# Editing a minibinder against an Oligoflexus phosphoribosyltransferase

The target was a phosphoribosyltransferase from Oligoflexus, or possibly one domain of it. Its binding site consisted mostly of loops, in which aliphatic side chains and tyrosines lay among histidines and acidic residues.

Target sequence: MIFKDRTTAAQQLAVCLGRYNGQNPLIMALPRGAVPMAKIIADELHGELGVILARKISLPGHEEYAIGAVSEGGFVYHNPDVAGYHIPESLFKQALNRQLALIEERRRAYRLDQLKLNPADRIIILIDDGIATGSTVFAAIKSLRAQNPAKLIVAAPVAPPDTARKLEQEVDELIILDQPPHFHAVAQFYENFDEVTDQDVMNALWGSRPPNARSRQPEPVIHPVH

The starting design was a helical minibinder of 89 residues: QSEETKKQIEEVDELLEILRPMGSDSPPYKEVRKQAKKLRRELEDMGDDDDEETREVFRIVLVFVKMRVKKLERKHRREREEEEEEEEE

The predicted pose of the binder on its target:
């Protein structure tokens, strides 16, 4: 399956997530690509837009080799492909602290503290524009789980079957529109995959919305008889 | 050179042979070949006095290079099978 663009993919995801419409879901995006998508989904489902920051941890001196990922709160996902190898503690700590510093810089740049979002007891829908290995998604899941959401959903247009199977074990619900067996890059599944800029992220968060993007924690969902 | 380093160089040489027939001019194959050749040079430059941190890093790099070569090998096989099917039609 080839998506026209991120907008079209987000609209299809919003249809699949229709059961959450009106339940004030918190739509969390991994920037930058997923943020415009999450805004569309939040608007369609009458929810709130948020951002969760995660970064790959690369082997020092070898940026092409990701050994893990870290998300806000210092939650680390270790790449299982190298789990049997002893990564030198000093090198790992150096790489980790660098990524944590970059996360903090990005949090300030996007003014994320001003959103005043609390994941506790919320329906959380984590959005990515495509999931290859999933390292940053797994790190973000750990960070969100630590904040005690009522429900954690991951939704993306495309992911390989092996990655989707692993994600399914970590979340309450997984929505992947296409699971192609021959997956090389996310961009291959889009006709138009233009760069999403920091300004695009800021426009989605602040540009056409009132500065009062704060929300109260949603009331506990009382599930009717099924 | 340690016995481990000699074995790693042999493994990289095997990976380079796997890569040789697989469209060496296309960007994905060229990049992985470059990574394998860089690792080979780094292993060649290791002495018996290299520290354990450096050896551990190269063990990890070798794991990644092996995985990337394997992925390209599967892609290449799929492409050849598709070409053969089209020629039969």
């Amino acid at each position: 399956m080839i998506f026209k663009d991120r907008t079209t993919a987000a609209q299809q995801l919003a249809v699949c997530l229709g059961r959450y419409n009106g339940q004030n879901p918190l739509i969390m995006a991994l920037p930058r690509g997923a943020v415009p998508m999450a805004k569309i989904i939040a608007d369609e489902l009458h929810g709130e837009l948020g951002v969760i920051l995660a970064r790959k941890i690369s082997l020092p001196g070898h940026e092409e080799y990701a050994i893990g990922a870290v998300s806000e709160g210092g939650f680390v996902y270790h790449n299982p492909d190298v789990a049997g190898y002893h990564i030198p503690e000093s090198l790992f700590k150096q790489a980790l602290n660098r990524q944590l510093a970059l996360i903090e810089e990005r949090r300030r740049a996007y003014r994320l503290d001003q959103l005043k979002l609390n994941p506790a007891d919320r329906i959380i829908i984590l959005i990515d524009d495509g999931i290859a290995t999933g390292s940053t998604v797994f790190a973000a899941i750990k960070s969100l789980r630590a904040q005690n959401p009522a429900k954690l959903i991951v939704a993306a247009p495309v992911a390989p079957p092996d990655t989707a199977r692993k994600l399914e074990q970590e979340v309450d619900e997984l929505i992947i529109l296409d699971q192609p067996p021959h997956f090389h890059a996310v961009a291959q599944f889009y006709e138009n995959f233009d760069e999403v800029t920091d300004q695009d992220v800021m426009n989605a968060l602040w540009g056409s919305r009132p500065p009062n993007a704060r929300s109260r924690q949603p009331e506990p969902v009382i599930h009717p008889v099924h | 050179q340690s016995e481990e380093t000699k074995k790693q160089i042999e493994e990289v040489d095997e990976l380079l042979e796997i890569l040789r027939p697989m469209g060496s001019d296309s960007p994905p194959y060229k990049e992985v070949r470059k990574q394998a050749k860089k690792l080979r040079r780094e292993l060649e430059d290791m002495g018996d006095d290299d520290d354990e941190e450096t050896r551990e890093v190269f063990r990890i790099v070798l794991v990644f290079v092996k995985m990337r070569v394997k992925k390209l090998e599967r892609k290449h096989r799929r492409e050849r099978e598709e070409e053969e099917e089209e020629e039969e039609e």

Every structure and binding effect described here was computed rather than measured.

The starting binder met the target through its third helix. Binder Val57, Ile60, Val61, Val63, Phe64 and Val65 formed a nonpolar face against target residues including Leu59, Tyr65, Val82, Tyr85 and Leu91, with binder Glu56 and Arg68 at either end. Each variant was made from, and compared with, the best design up to that point, called the parent sequence.

## V57I

The predicted effect of V57I was positive. In the binder's third helix, Val57 had rested against target Leu91. Isoleucine kept that contact and also reached target Pro60. It has the branched shape of valine with one more carbon, which probably let it cover more of this nonpolar patch. The variant became the parent sequence.

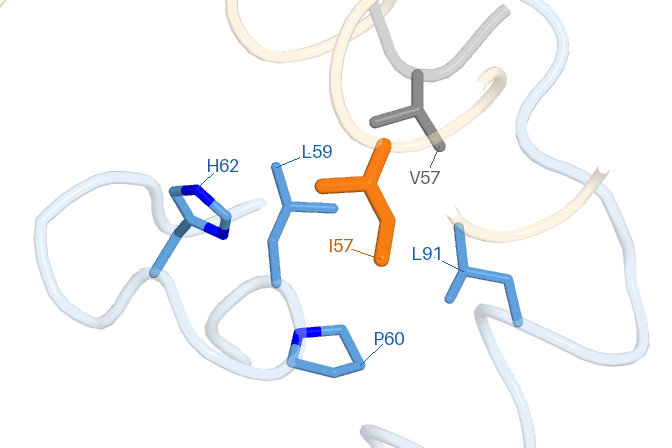
The V57I edit is shown with the old side chain in gray, the new one in orange, and target Leu59, Pro60, His62 and Leu91 in blue. Each close-up shows one of several predicted models, with close polar atoms joined by dashes; the text goes by what most predictions agree on, which may be fewer bonds.

## V61L

V61L produced a large predicted loss. One helical turn beyond position 57, binder Val61 lay against target His62 and Tyr65. Leucine retained both and added target Leu59, so the contacts alone did not explain the loss. Leucine branches one carbon farther from the backbone than valine, and that shape may have fitted poorly. Val61 was kept.

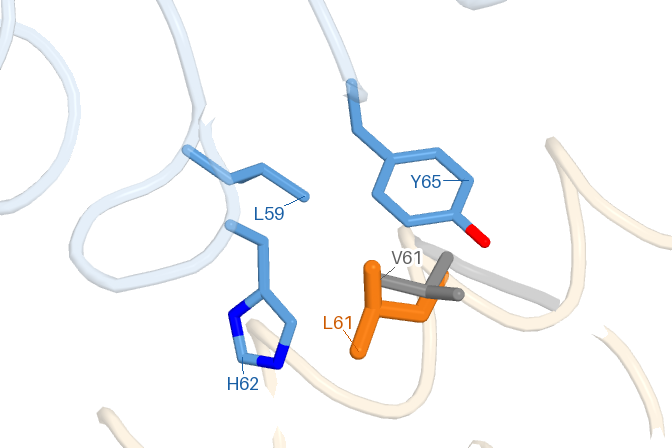
The V61L edit is shown beside target Leu59, His62 and Tyr65.

## E79R

Predicted affinity was essentially unchanged by E79R. Binder Glu79, far along the third helix, only grazed target His182, and arginine did the same. Indifference to a charge reversal suggested that this side chain contributed little to the interface. The edit was not adopted.

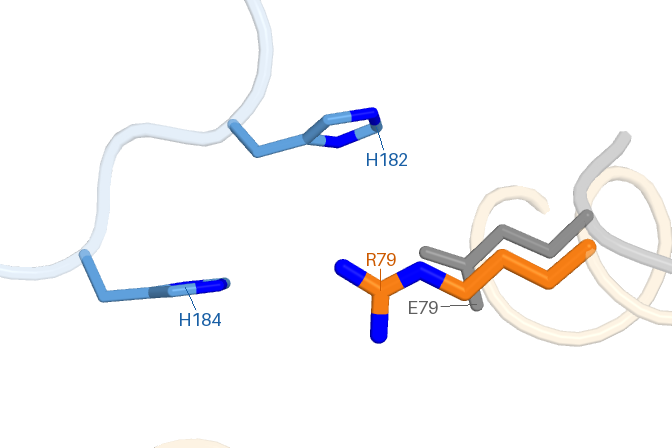
The E79R edit is shown with target His182 and His184.

## E56L

With E56L, predicted affinity decreased. In the parent sequence, binder Glu56 formed a hydrogen bond to target Tyr85 and lay against both that residue and Pro88. Leucine preserved the packing, but its side chain cannot form hydrogen bonds.

Nearby, binder Ile57 exchanged target Pro60 and Leu91 for Leu59, and binder Phe64 lost target Ile67. A new hydrogen bond from binder Arg78 to target His182 apparently did not make up for the missing bond and the shifted packing. Glu56 stayed.

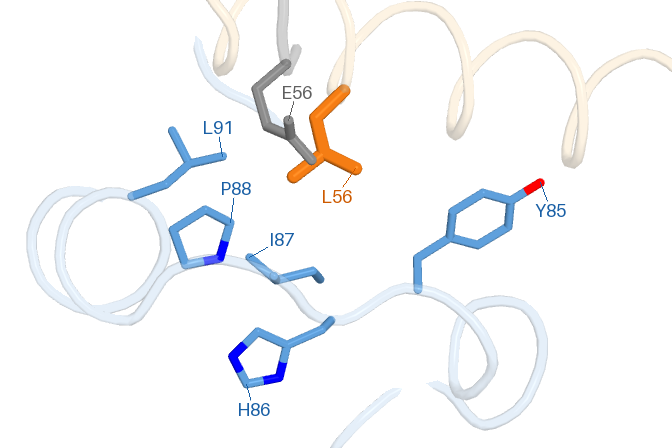
The E56L edit is shown among target Tyr85, His86, Ile87, Pro88 and Leu91.

## V63E

The V63E edit had a negative predicted effect. Valine and glutamate at this third-helix position both contacted target Tyr85. Elsewhere, binder Glu56 lost its packing against that tyrosine, while binder Phe64 gained target Leu59. A carboxylate is costly to shield from water, so it may have been a poorer neighbor for the aromatic ring than valine's methyl groups. The parent sequence was retained.

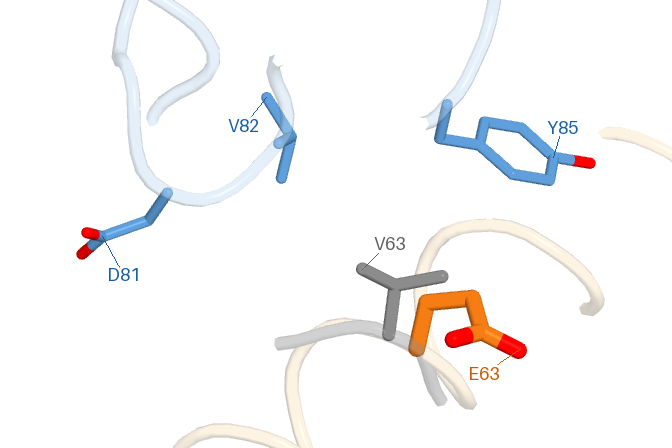
The V63E edit is shown near target Asp81, Val82 and Tyr85.

## V65L

V65L brought neither a clear predicted gain nor a loss. Binder Val65 sat against target Tyr65, whereas leucine only brushed it. Binder Val61, Phe64 and Arg68 also contacted this tyrosine, which may have made the contribution from position 65 dispensable. The variant was set aside.

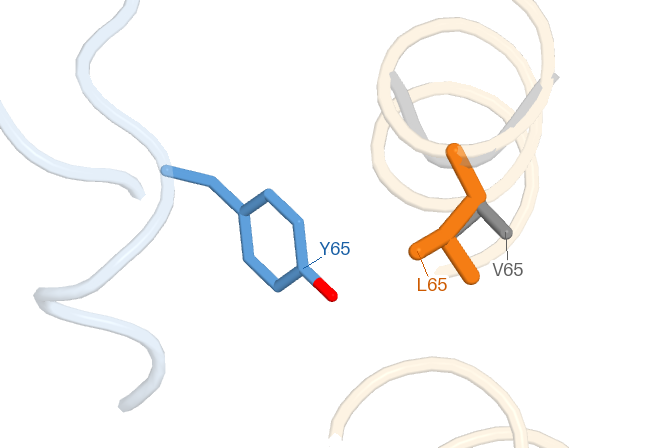
The binder's V65L edit is shown next to target Tyr65.

## E42Q/E53D/F64W/K75N

Together, E42Q/E53D/F64W/K75N caused a large predicted loss. In the parent sequence, Glu42 in the binder's second helix formed a hydrogen bond to target His62. On the third helix, Glu53 met target Leu91, Lys75 lightly touched target His182, and Phe64 nestled among target Tyr65, Ala66, Ile67 and Val82.

The variant could not be placed reliably on the target, so its contacts were unknown. Tryptophan may have been too bulky for the space around binder position 64, but any of the other edits could have contributed. None was carried forward.

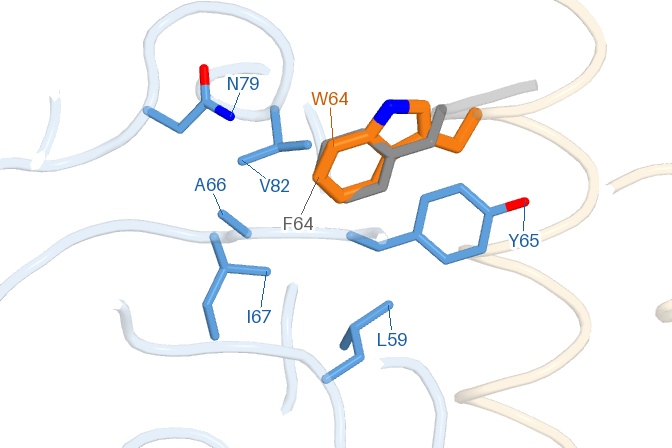
The F64W edit is shown with target Leu59, Tyr65, Ala66, Ile67, Asn79 and Val82.

## E42D/V63I/R68P/E79Q

Predicted affinity decreased in the E42D/V63I/R68P/E79Q variant. Binder Arg68 had formed a hydrogen bond to the backbone of target Glu64 and leaned against target Tyr65, while proline made no lasting contact. Shortening binder Glu42 to aspartate removed its hydrogen bond to target His62. Binder Ile63 still met target Tyr85, and binder Gln79 lacked the faint contact with target His182.

The salt bridge between binder Lys38 and target Glu64 also disappeared. Binder Glu56 lost its packing with target Tyr85, and binder Ile57 traded target Pro60 for Leu59. Proline lacks the backbone amide hydrogen needed within a helix, so distortion of the third helix was a plausible cause, although R68P was not tested alone. The edits were discarded.

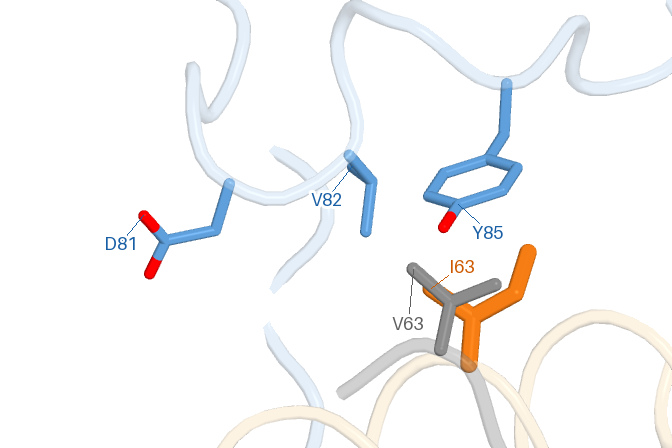
The V63I edit is shown alongside target Asp81, Val82 and Tyr85.

## I60R

For I60R, the predicted effect was strongly negative. Binder Ile60 occupied the middle of the third helix's nonpolar face, against target Leu59, Tyr85 and Ile87. With arginine there, no dependable model of the complex emerged. This hydrophobic cluster probably could not accommodate a long, charged side chain that needs water or polar partners. Ile60 was kept.

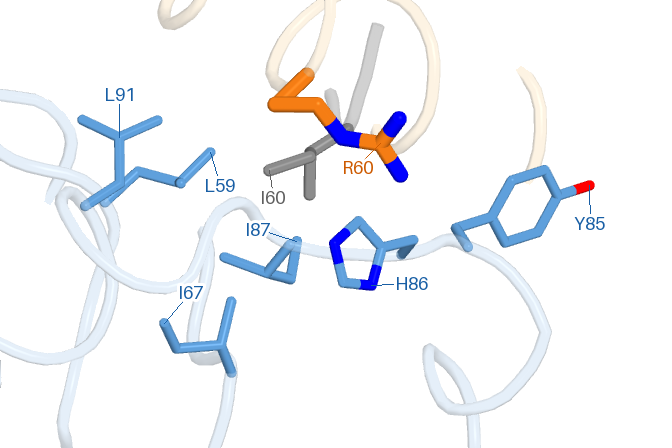
The I60R edit is shown with target residues including Leu59, Tyr85 and Ile87.

## V61I

V61I gave a predicted gain. Binder Ile61 preserved valine's contacts with target His62 and Tyr65 and extended to target Leu59.

Leucine had reached the same residues with a large predicted loss, so the identity of the partners could not account for the difference. Valine and isoleucine both branch at the beta carbon, next to the backbone. Isoleucine therefore probably added nonpolar surface while preserving a fit that leucine disturbed. V61I joined V57I in the parent sequence.

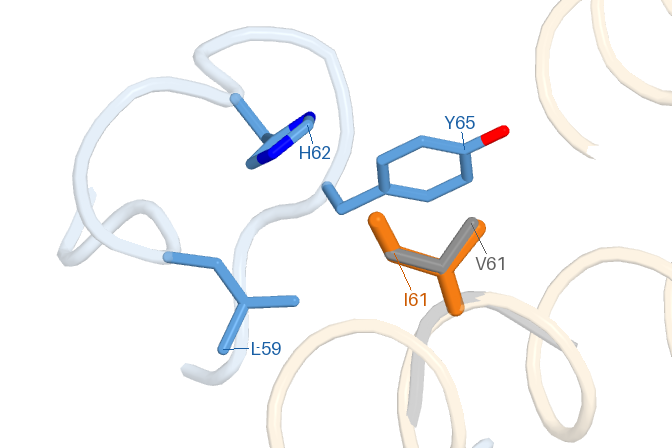
The V61I edit is shown beside target Leu59, His62 and Tyr65.

## I57H

Predicted affinity decreased sharply with I57H. In the updated parent sequence, binder Ile57 contacted target Pro60, His62 and Leu91. Histidine kept target His62 and reached Leu59, but gave up Pro60 and Leu91. Binder Glu53 also lost target Leu91, and binder Glu56 lost both its hydrogen bond and its packing with target Tyr85.

The flat, polar ring seemed to unsettle this end of the interface, where valine and especially isoleucine had fitted better. Ile57 remained.

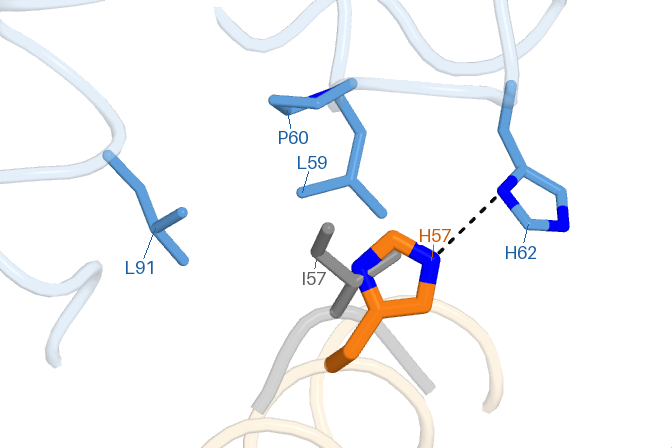
The I57H edit is shown among target Leu59, Pro60, His62 and Leu91.

## P28R

The predicted effect of P28R was roughly neutral. Pro28, in the binder's second helix, rested against target His184, away from the main nonpolar patch. Arginine made only glancing contact with that histidine, which suggested that close packing here mattered little. The parent sequence did not change.

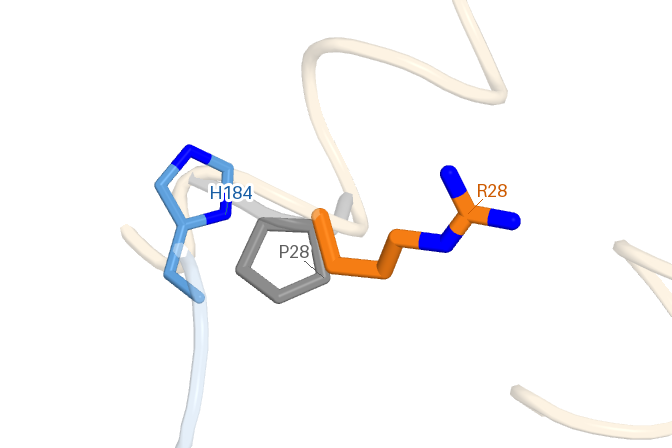
The P28R edit is shown with target His184.

## E79L

E79L left predicted affinity about where it was. Binder Glu79 had only skimmed target His182, and leucine had no persistent partner on the target. As with arginine, the result was consistent with a position at the fringe of the interface. The edit was not kept.

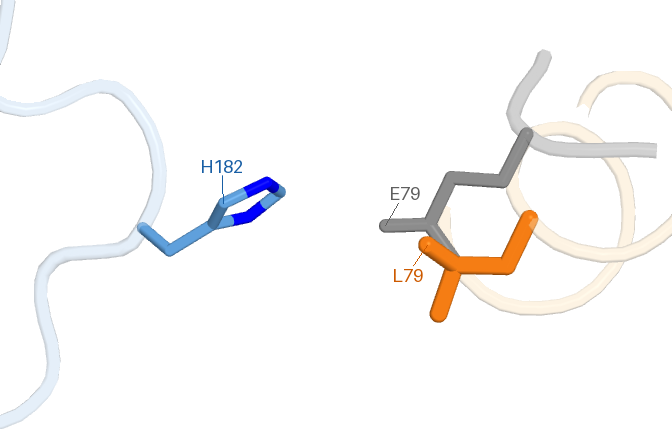
The E79L edit is shown near target His182.

## P28D

No appreciable predicted change followed from P28D. Aspartate replaced the packing of binder Pro28 against target His184 with a hydrogen bond to the same residue. An exposed hydrogen bond competes with water and often yields little net benefit, which may explain why aspartate fared much like proline and arginine. The variant was not carried forward.

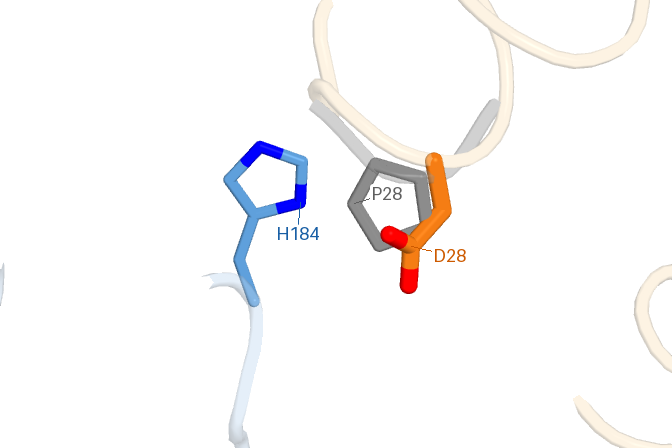
The P28D edit is shown next to target His184.

## P28R/F64L/V65L/R77L

Predicted affinity increased with P28R/F64L/V65L/R77L. Binder Phe64 had contacted target Tyr65, Ile67 and Val82, and the smaller leucine kept Tyr65 and Val82. Binder Arg28 lay against target His184 as proline had, while binder Leu65 met target Tyr65 more lightly than valine. Neither arginine nor leucine at position 77 of the third helix engaged the target consistently. Elsewhere, binder Ile57 gained target Leu59.

P28R and V65L had each been about neutral alone, the latter in an earlier parent sequence. This pointed toward F64L, R77L or an interaction among the edits. A smaller residue at binder position 64 might have let the helix settle more closely, but no single edit could be credited. All four were carried forward.

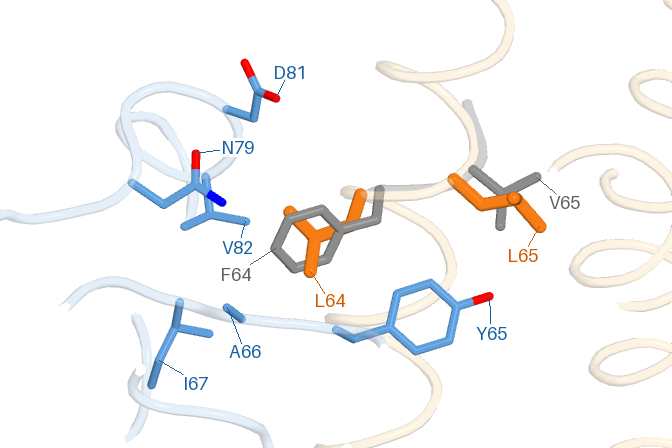
The F64L and V65L edits are shown with target Tyr65, Ala66, Ile67, Asn79, Asp81 and Val82.

## P28R/V57I/V61I/F64L/V65L/R77L

The best design overall carried these six edits. It showed a large predicted gain over the starting design, and its interface was modelled with confidence.

Final sequence: QSEETKKQIEEVDELLEILRPMGSDSPRYKEVRKQAKKLRRELEDMGDDDDEETREIFRIILVLLKMRVKKLERKHLREREEEEEEEEE

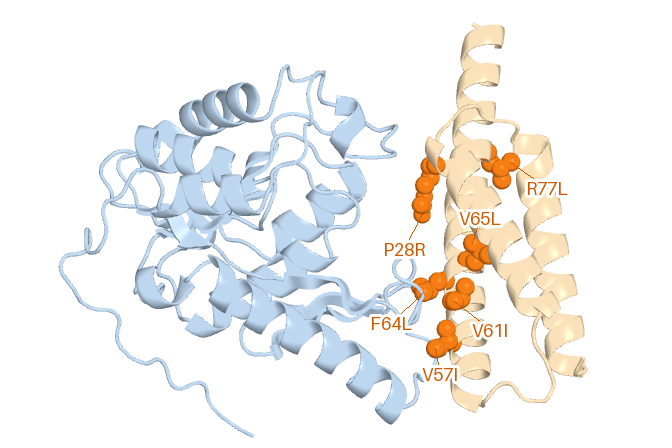
The whole final complex is shown with the target in pale blue, the binder in pale orange, and the side chains that differ from the start as orange spheres.

## What this target wants from a binder

The predictions favored a helix with a compact aliphatic core at binder positions 57, 60 and 61. Isoleucines there converged on target Leu59 and between them covered target Pro60, His62, Tyr65, Tyr85, Ile87 and Leu91. Shape appeared to matter along with hydrophobicity, especially beta branching at position 61. Beside this core, the preferred design placed binder Val63 against target Tyr85 and binder Leu64 against target Tyr65 and Val82, where phenylalanine had also been accommodated.

Polar contacts bordered the core. The predictions favored keeping binder Glu56, with its hydrogen bond to target Tyr85. The best model also had a hydrogen bond from binder Arg68 to the backbone of target Glu64, and salt bridges from binder Lys38 and Lys71 to target Glu64 and Asp81, respectively, although none of these was tested individually. Binder positions 28, 65 and 79 tolerated the single edits tried, with little predicted effect.

The predictions disfavored histidine at binder position 57, arginine at 60, leucine at 56 or 61, and glutamate at 63. Tryptophan at 64 and proline at 68 also warranted caution, though each appeared only in combination with other edits.